Designing a minibinder against a Bacillota membrane protein

The target was a membrane protein from Bacillota, or possibly one domain of it: MTTITGGLAGIPGFVGFGSSAPGLVDLGATIDLTGAAATNLNFAYSVPRDGTITSIAAYFSTTAALSLVGSTITITAQLYSSTTPDNTFSPVAGTAVTLAPALTGILSVGTISNAILTGLAIPVTAQTRLLMVFSATAAGLTLINTVAGYASAGVVIS

The starting design was a 91-residue minibinder: GNYKYIHVHFLKFGPDGVKSWMMEIEYKEDVDAEEILRKLLEFQKENPDLKPESKKDVEKFAKKFAKFIEEKNPDLEAKAKGNVVYVRKKQ

Computed backbone of the complex, before any changes:
Amino acid sequence: MTTITGGLAGIPGFVGFGSSAPGLVDLGATIDLTGAAATNLNFAYSVPRDGTITSIAAYFSTTAALSLVGSTITITAQLYSSTTPDNTFSPVAGTAVTLAPALTGILSVGTISNAILTGLAIPVTAQTRLLMVFSATAAGLTLINTVAGYASAGVVIS
Amino acid sequence: GNYKYIHVHFLKFGPDGVKSWMMEIEYKEDVDAEEILRKLLEFQKENPDLKPESKKDVEKFAKKFAKFIEEKNPDLEAKAKGNVVYVRKKQ
């Protein structure tokens, strides 16, 4: 994942039902997987029956050492959904998860950031497709940073 | 059945793109799913070397996680079958 200083997400990673696709995506914007990016649809999770999303856990661990001088990197996870046969995914309101602690200083391999978000009551219908998107944003002196990592997400559907 | 579920994805971001693997946690209605989710994060923090990168790795992770659930929650039973962890209260 790549960051751009000033709070803009660089190249996000897609998780929770797909692999990352290189690209610049505003996490508040719709993601379109139509056309040449259609292989990314293999990573969307089709909900097998009607249910309610109640909780999300997200985890990120660095896989390479990184020295952050005067910069802070924040990892965010956001759930996206598509309820139609098109390949357009929209952000699911209330599912943005800011992982903690933020990454700063000298990062050894295996530095962990995570979070759990609870108290959700978001209905989903059968065949709704879900996509978890991980992104990294930077604040501070360094203009561009790349963060290599391992991520996971758990979604409770009751 | 009467199982509810937690869908879990693991991802590795590498130079050749992203690889992913899945695990399911199926639980009986009387099990606190939020607690299982918290135990997942705790387990990952305590076992940083357990990062699945194959179907076999997911099965190993599932078996060890099931044991961890039982160790931390004496009132629960947990069993792994392939990439699925089943959780229920002891009867």
């Amino acid at each position: 994942m790549t960051t751009i200083t000033g709070g803009l997400a660089g190249i996000p990673g897609f998780v929770g039902f797909g692999s990352s696709a290189p690209g610049l995506v505003d996490l508040g914007a719709t993601i379109d997987l139509t056309g040449a990016a259609a292989t990314n649809l293999n990573f969307a999770y089709s909900v097998p029956r009607d249910g309610t999303i109640t909780s999300i856990a997200a985890y990120f661990s660095t896989t390479a050492a990184l020295s952050l001088v005067g910069s802070t990197i924040t990892i965010t996870a956001q759930l996206y959904s598509s309820t139609t046969p098109d390949n357009t995914f929209s952000p699911v309101a209330g599912t943005a998860v800011t992982l903690a602690p933020a990454l700063t200083g000298i990062l050894s391999v295996g530095t962990i950031s995570n979070a759990i978000l609870t108290g959700l009551a978001i209905p989903v219908t059968a065949q709704t497709r879900l996509l978890m998107v991980f992104s990294a944003t930077a604040a501070g002196l360094t203009l561009i940073n790349t963060v290599a990592g391992y991520a996971s997400a758990g979604v409770v559907i009751s | 059945g009467n199982y509810k579920y937690i869908h879990v994805h693991f991802l590795k971001f590498g130079p050749d793109g992203v690889k992913s693997w899945m695990m399911e946690i199926e639980y009986k209605e009387d099990v606190d799913a939020e607690e299982i989710l918290r135990k997942l994060l705790e387990f990952q923090k305590e076992n940083p070397d357990l990062k699945p990168e194959s179907k076999k790795d997911v099965e190993k992770f599932a078996k060890k996680f099931a044991k961890f659930i039982e160790e931390k929650n004496p009132d629960l039973e947990a069993k792994a079958k392939g990439n699925v962890v089943y959780v229920r209260k002891k009867q």

At the site, the binder's first strand paired with the target strand running from Gly149 to Ile157 through backbone hydrogen bonds. The binder's first helix lay across the adjoining sheet, over target Ala57, Ile116 and Val156. All structures and binding outcomes here were computed predictions, not measurements. Each mutant was a set of one or two binder edits to the best design so far, called the reference.

Val8→Trp/Phe13→His changed two first-strand residues. Val8 had grazed target Ala153 and Gly154, while Phe13 had touched target Gly13 and paired with Gly149. With these edits in place, the reference remained the better predicted binder. Trp8 reached target Ala57 and Ser152, but His13 held no lasting contact. Losing that end of the strand pairing may have outweighed the gain.

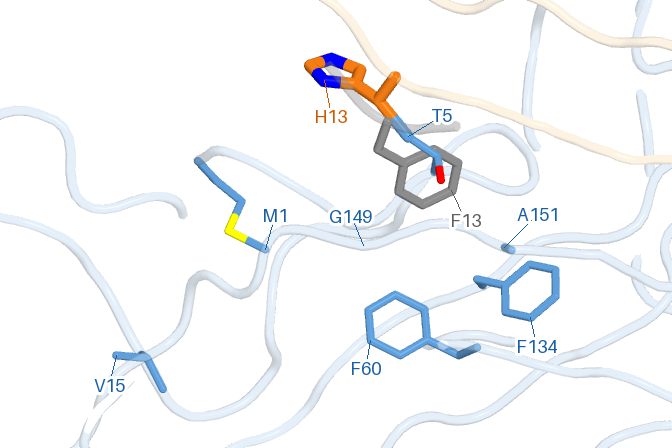
Phe13→His is shown near target Phe134 and Gly149, with the old side chain gray, the new one orange and target residues blue. Only one of the repeated predictions is pictured each time, with dashes for its possible hydrogen bonds; the description keeps to bonds found in a majority of the models.

Phe10→Tyr added a hydroxyl to a first-strand ring resting against target Tyr150 and Ser152. The edit greatly weakened predicted binding. The mutant could not be placed reliably on the target, so a poorly accommodated hydroxyl was only a possible explanation.

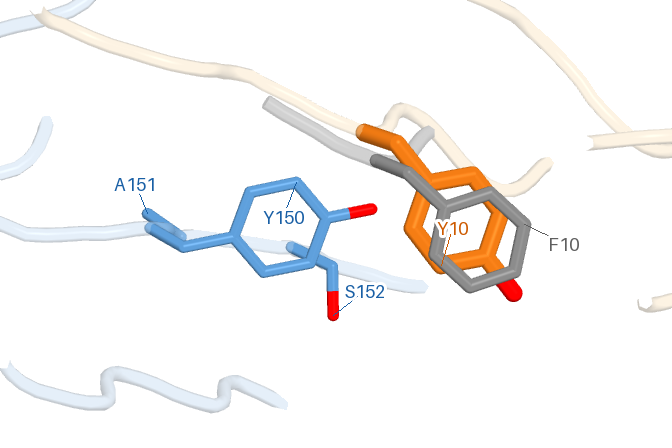
Phe10→Tyr is shown with target Tyr150, Ala151 and Ser152.

Tyr3→Asp/Leu11→Tyr altered a loop residue whose backbone bonded to target Arg49, and a first-strand residue that touched target Val15 and paired with Ala151. The pair merited a look because it improved predicted binding, and it became the reference. Both backbone bonds survived, and Tyr11 lay against target Phe134 and Ala151. Aromatic packing, a negative charge near the arginine, or both may have helped.

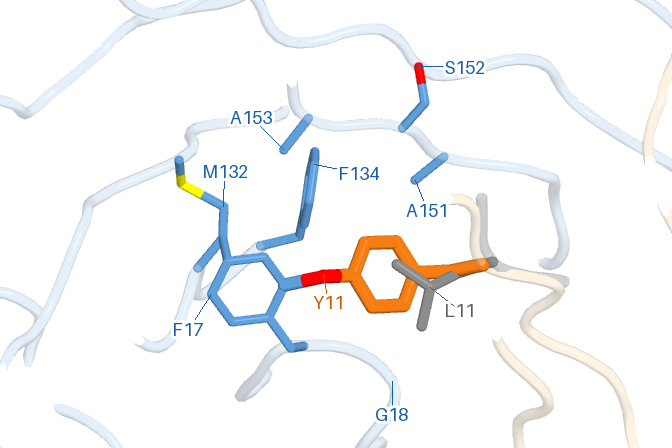
Leu11→Tyr is shown with target Met132, Phe134 and Ala151.

Tyr5→Ile replaced a first-strand ring that touched target Pro48, Arg49 and Ile157. With this edit made, the reference was still expected to bind better. Ile5 only skimmed the target and lost the backbone bond to Ile157, suggesting that the ring had helped seat this end of the strand.

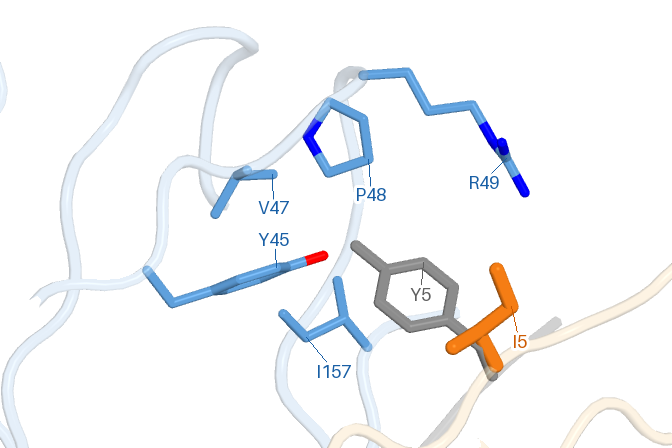
Tyr5→Ile is shown with target Pro48, Arg49 and Ile157.

His7→Val/Val18→Lys edited the first and second strands, where His7 had met target Tyr45 and Val18 had met target Phe43. The edits weakened modelled binding. Val7 retained the histidine's contacts, whereas Lys18 left Phe43 and merely brushed target Ser19 and Ser20. Trading a hydrophobic contact for a charge was a plausible cause, though neither edit was tested alone.

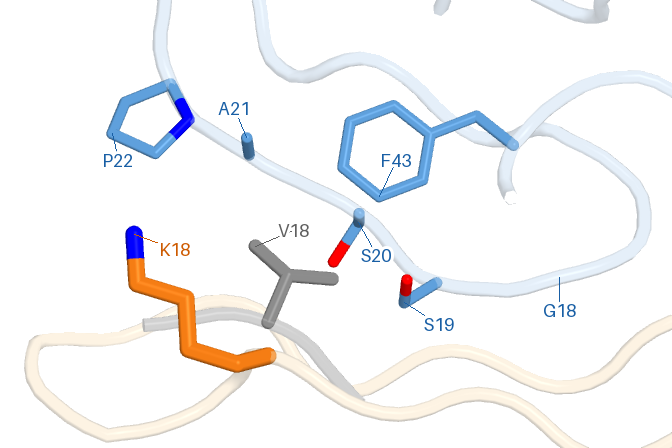
Val18→Lys is shown with target Ser19, Ser20 and Phe43.

Lys51→Met changed a loop residue that hydrogen-bonded to target Ser61 and leaned on Tyr150. It was notable for improving predicted binding and was carried forward. Met51 gave up the hydrogen bond but touched both target Tyr59 and Tyr150. A flexible, uncharged side chain probably suited these aromatic rings better.

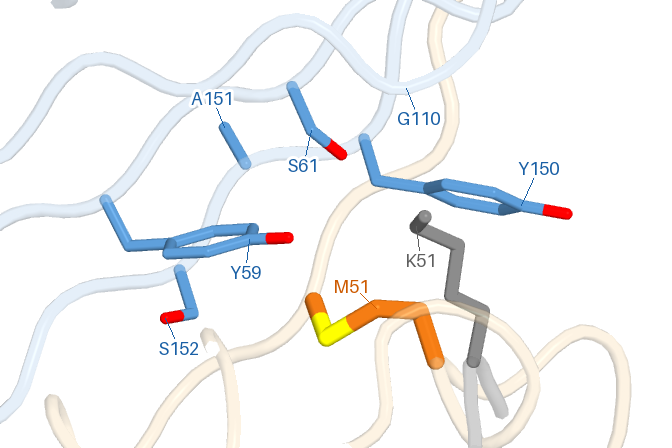
Lys51→Met is shown with target Tyr59, Ser61 and Tyr150.

Phe10→Asn/Met51→Tyr replaced the ring against target Ser152 and the methionine against target Tyr59 and Tyr150. Once both were changed, the reference was by far the better predicted binder. Asn10 hydrogen-bonded to Ser152, and Tyr51 kept only Tyr150. The new bond apparently could not repay the lost packing, consistent with the earlier polar edit at position 10, although Tyr51 may have shared the blame.

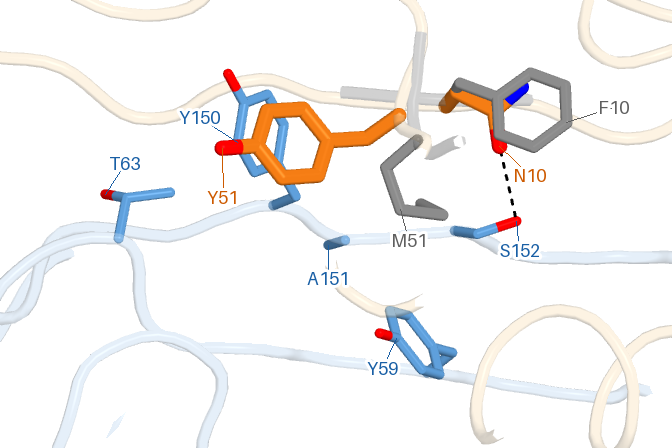
Phe10→Asn/Met51→Tyr is shown with target Tyr59, Tyr150 and Ser152.

Val8→Ile/Tyr11→Val returned to the first strand. Val8 had made little contact, but Tyr11 in this reference touched target Phe134, Ala151 and Ser152 and hydrogen-bonded to the backbone of target Gly6 and Gly7. The pair sharply weakened computed binding. Ile8 remained marginal, and Val11 kept only its backbone bond to Ala151. Valine was probably too short to stand in for the tyrosine.

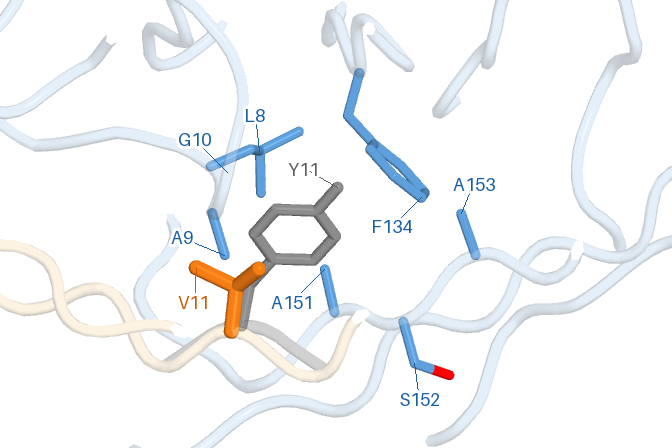
Tyr11→Val is shown with target Phe134, Ala151 and Ser152.

Glu24→Asp/Glu53→Arg changed a second-strand residue that grazed target Tyr45 and a loop residue hydrogen-bonded to target Tyr150. The point of interest was that predicted binding hardly moved, so the reference stayed. Asp24 had no stable contact, and Arg53 touched Tyr150 without the hydrogen bond, which therefore seemed dispensable.

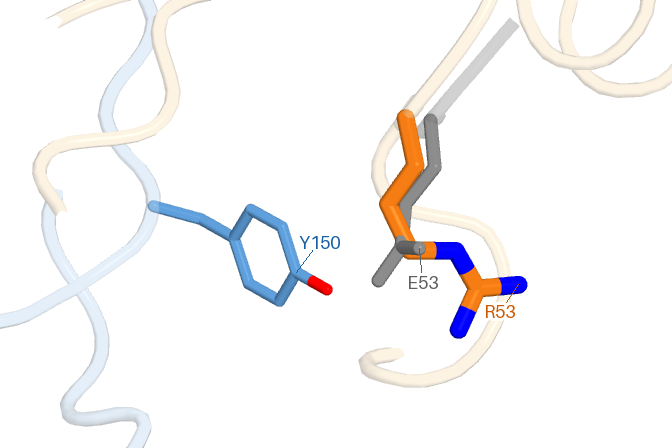
Glu53→Arg is shown with target Tyr150.

Leu37→Val/Arg38→Lys edited the first helix. Leu37 had covered target Ser55, Ile56, Ala57, Ile116, Gly154 and Val156, and Arg38 had rested on Ile116. With these edits applied, the reference remained the better binder in the prediction. Val37 reached only Ile116 and Val156, Lys38 scarcely met Ile116, and binder Ala33 lost Val156. The shorter side chains likely left this patch underfilled.

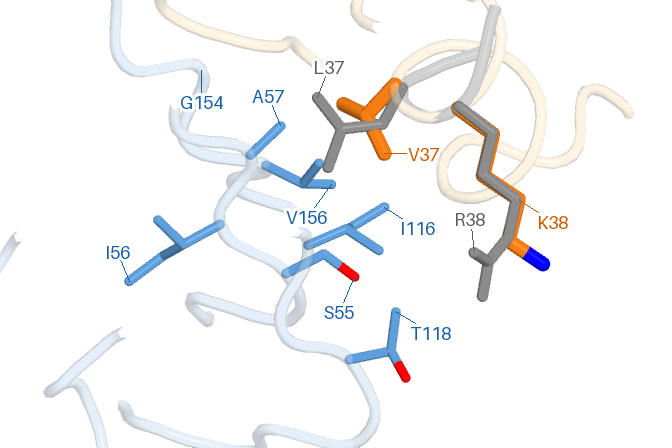
Leu37→Val/Arg38→Lys is shown with target Ala57, Ile116 and Val156.

Asp3→Gly removed a loop side chain that formed a salt bridge with target Arg49. It left predicted binding essentially unchanged and was not kept. Gly3 made only glancing contacts, suggesting that the salt bridge contributed little.

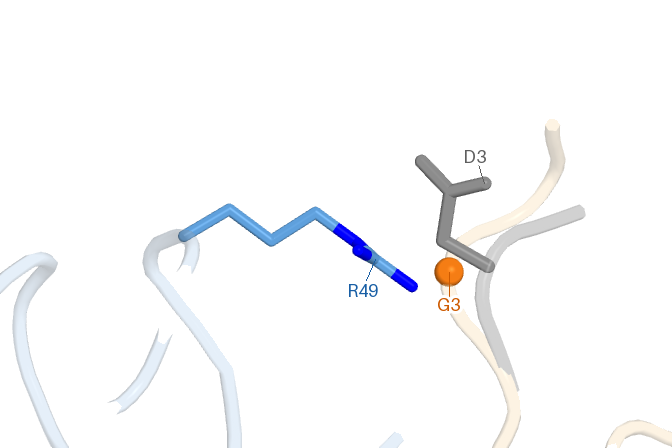
Asp3→Gly is shown with target Arg49.

His7→Asn replaced a strand residue that touched target Tyr45 and paired with Val155. This mutant was instructive because modelled binding stayed about level, and His7 was retained. Asn7 preserved both interactions, so a ring appeared unnecessary here.

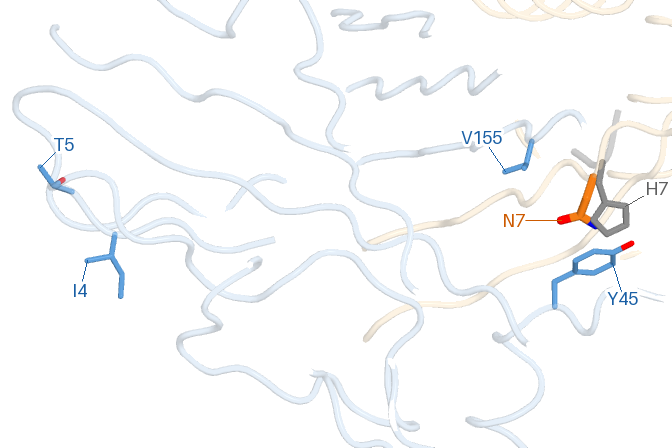
His7→Asn is shown with target Tyr45 and Val155.

Ala33→Gly/Leu37→Phe altered two helix residues that shared target Val156, with Leu37 also covering the patch around target Ala57. When both edits went in, the reference was predicted to be much the better binder. Gly33 lost its contact, Phe37 touched the same residues as leucine had, and binder Ile6 came away from target Gly154. The ring may have crowded the interface, or glycine may have loosened the helix.

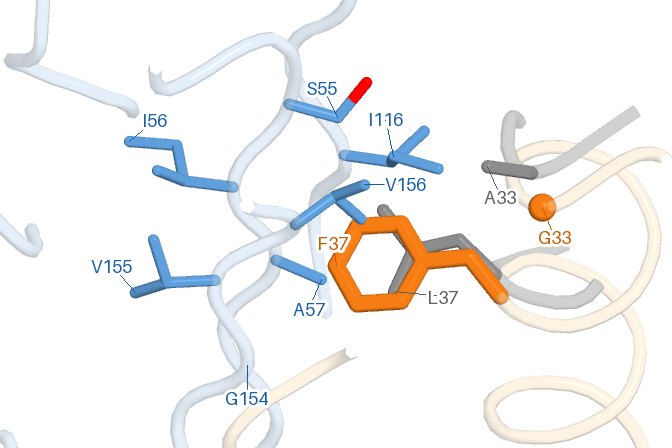
Ala33→Gly/Leu37→Phe is shown with target Ala57, Gly154 and Val156.

Leu37→Tyr changed only the leucine over target Ala57, Ile116 and Val156. It severely weakened predicted binding. No dependable arrangement of the complex emerged, so there were no contacts to interpret. Together with the valine and phenylalanine mutants, it suggested a site fitted to leucine's size and shape.

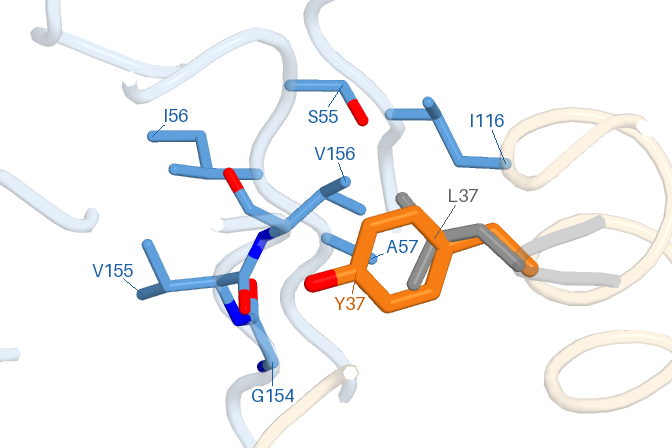
Leu37→Tyr is shown with target Ala57, Ile116 and Val156.

Tyr5→Ile/His9→Gln edited the first strand, where Tyr5 touched target Tyr45, Pro48 and Ile157, and His9 paired with target Ala153. The combination deserved attention because it improved predicted binding, and it became the reference. Ile5 touched Pro48 and this time kept its backbone bond to Ile157, Gln9 maintained the pairing, and binder Tyr11 gained target Phe43. Since Ile5 alone had fared worse, its effect seemed to depend on Gln9 or the intervening Met51, or else Gln9 outweighed its cost. The contacts did not settle which.

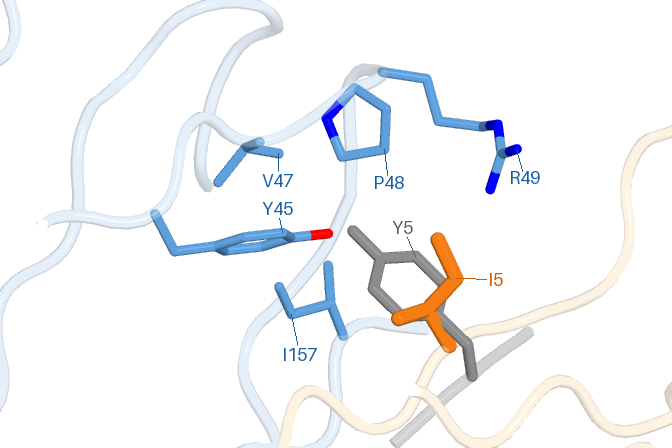
Tyr5→Ile is shown with target Tyr45, Pro48 and Ile157.

Gly17→Pro changed a loop residue that lightly touched target Ser19. With proline in place, the reference was roughly matched as a predicted binder and was retained. Pro17 made no lasting contact, and the position probably mattered little to the interface.

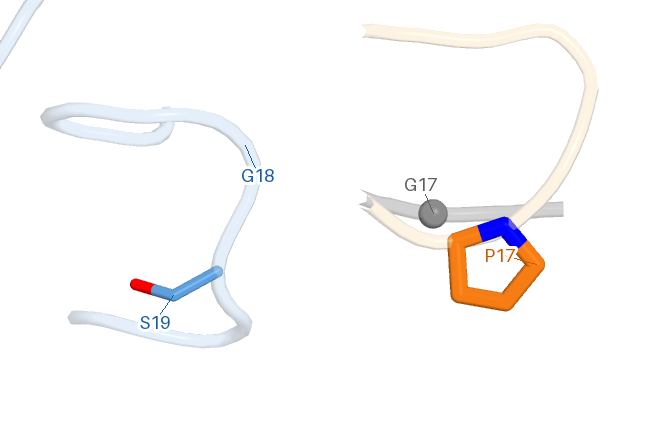
Gly17→Pro is shown with target Gly18 and Ser19.

The best design carried Tyr3→Asp/Tyr5→Ile/His9→Gln/Leu11→Tyr/Lys51→Met and was predicted to bind far better than the start, with a confidently modelled interface: GNDKIIHVQFYKFGPDGVKSWMMEIEYKEDVDAEEILRKLLEFQKENPDLMPESKKDVEKFAKKFAKFIEEKNPDLEAKAKGNVVYVRKKQ

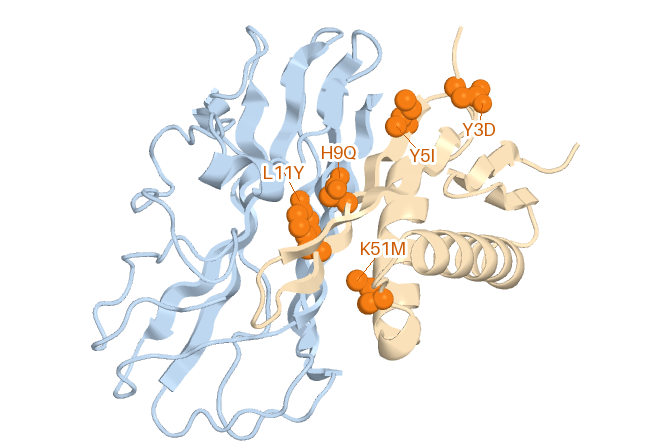
The final complex is shown with the target pale blue, the binder pale orange and side chains that differ from the start as orange spheres.

Overall, the predictions favored a binder whose positions 5, 7, 9, 11 and 13 held backbone bonds along the target strand from Ile157 to Gly149. On that framework they favored phenylalanine at 10, tyrosine at 11 reaching target Phe134, leucine at 37 over target Ala57 and Val156, and methionine at 51 against target Tyr59 and Tyr150. A hydrophobic residue at 18 beside target Phe43 also appeared useful, while isoleucine at 5 was favored only in the design that also had Gln9 and Met51.

Binder positions 3, 7, 17, 24 and 53 each tolerated some change. The predictions argued against polar replacements at 10, a short side chain at 11, smaller or aromatic residues at 37, and edits that unpaired either end of the strand.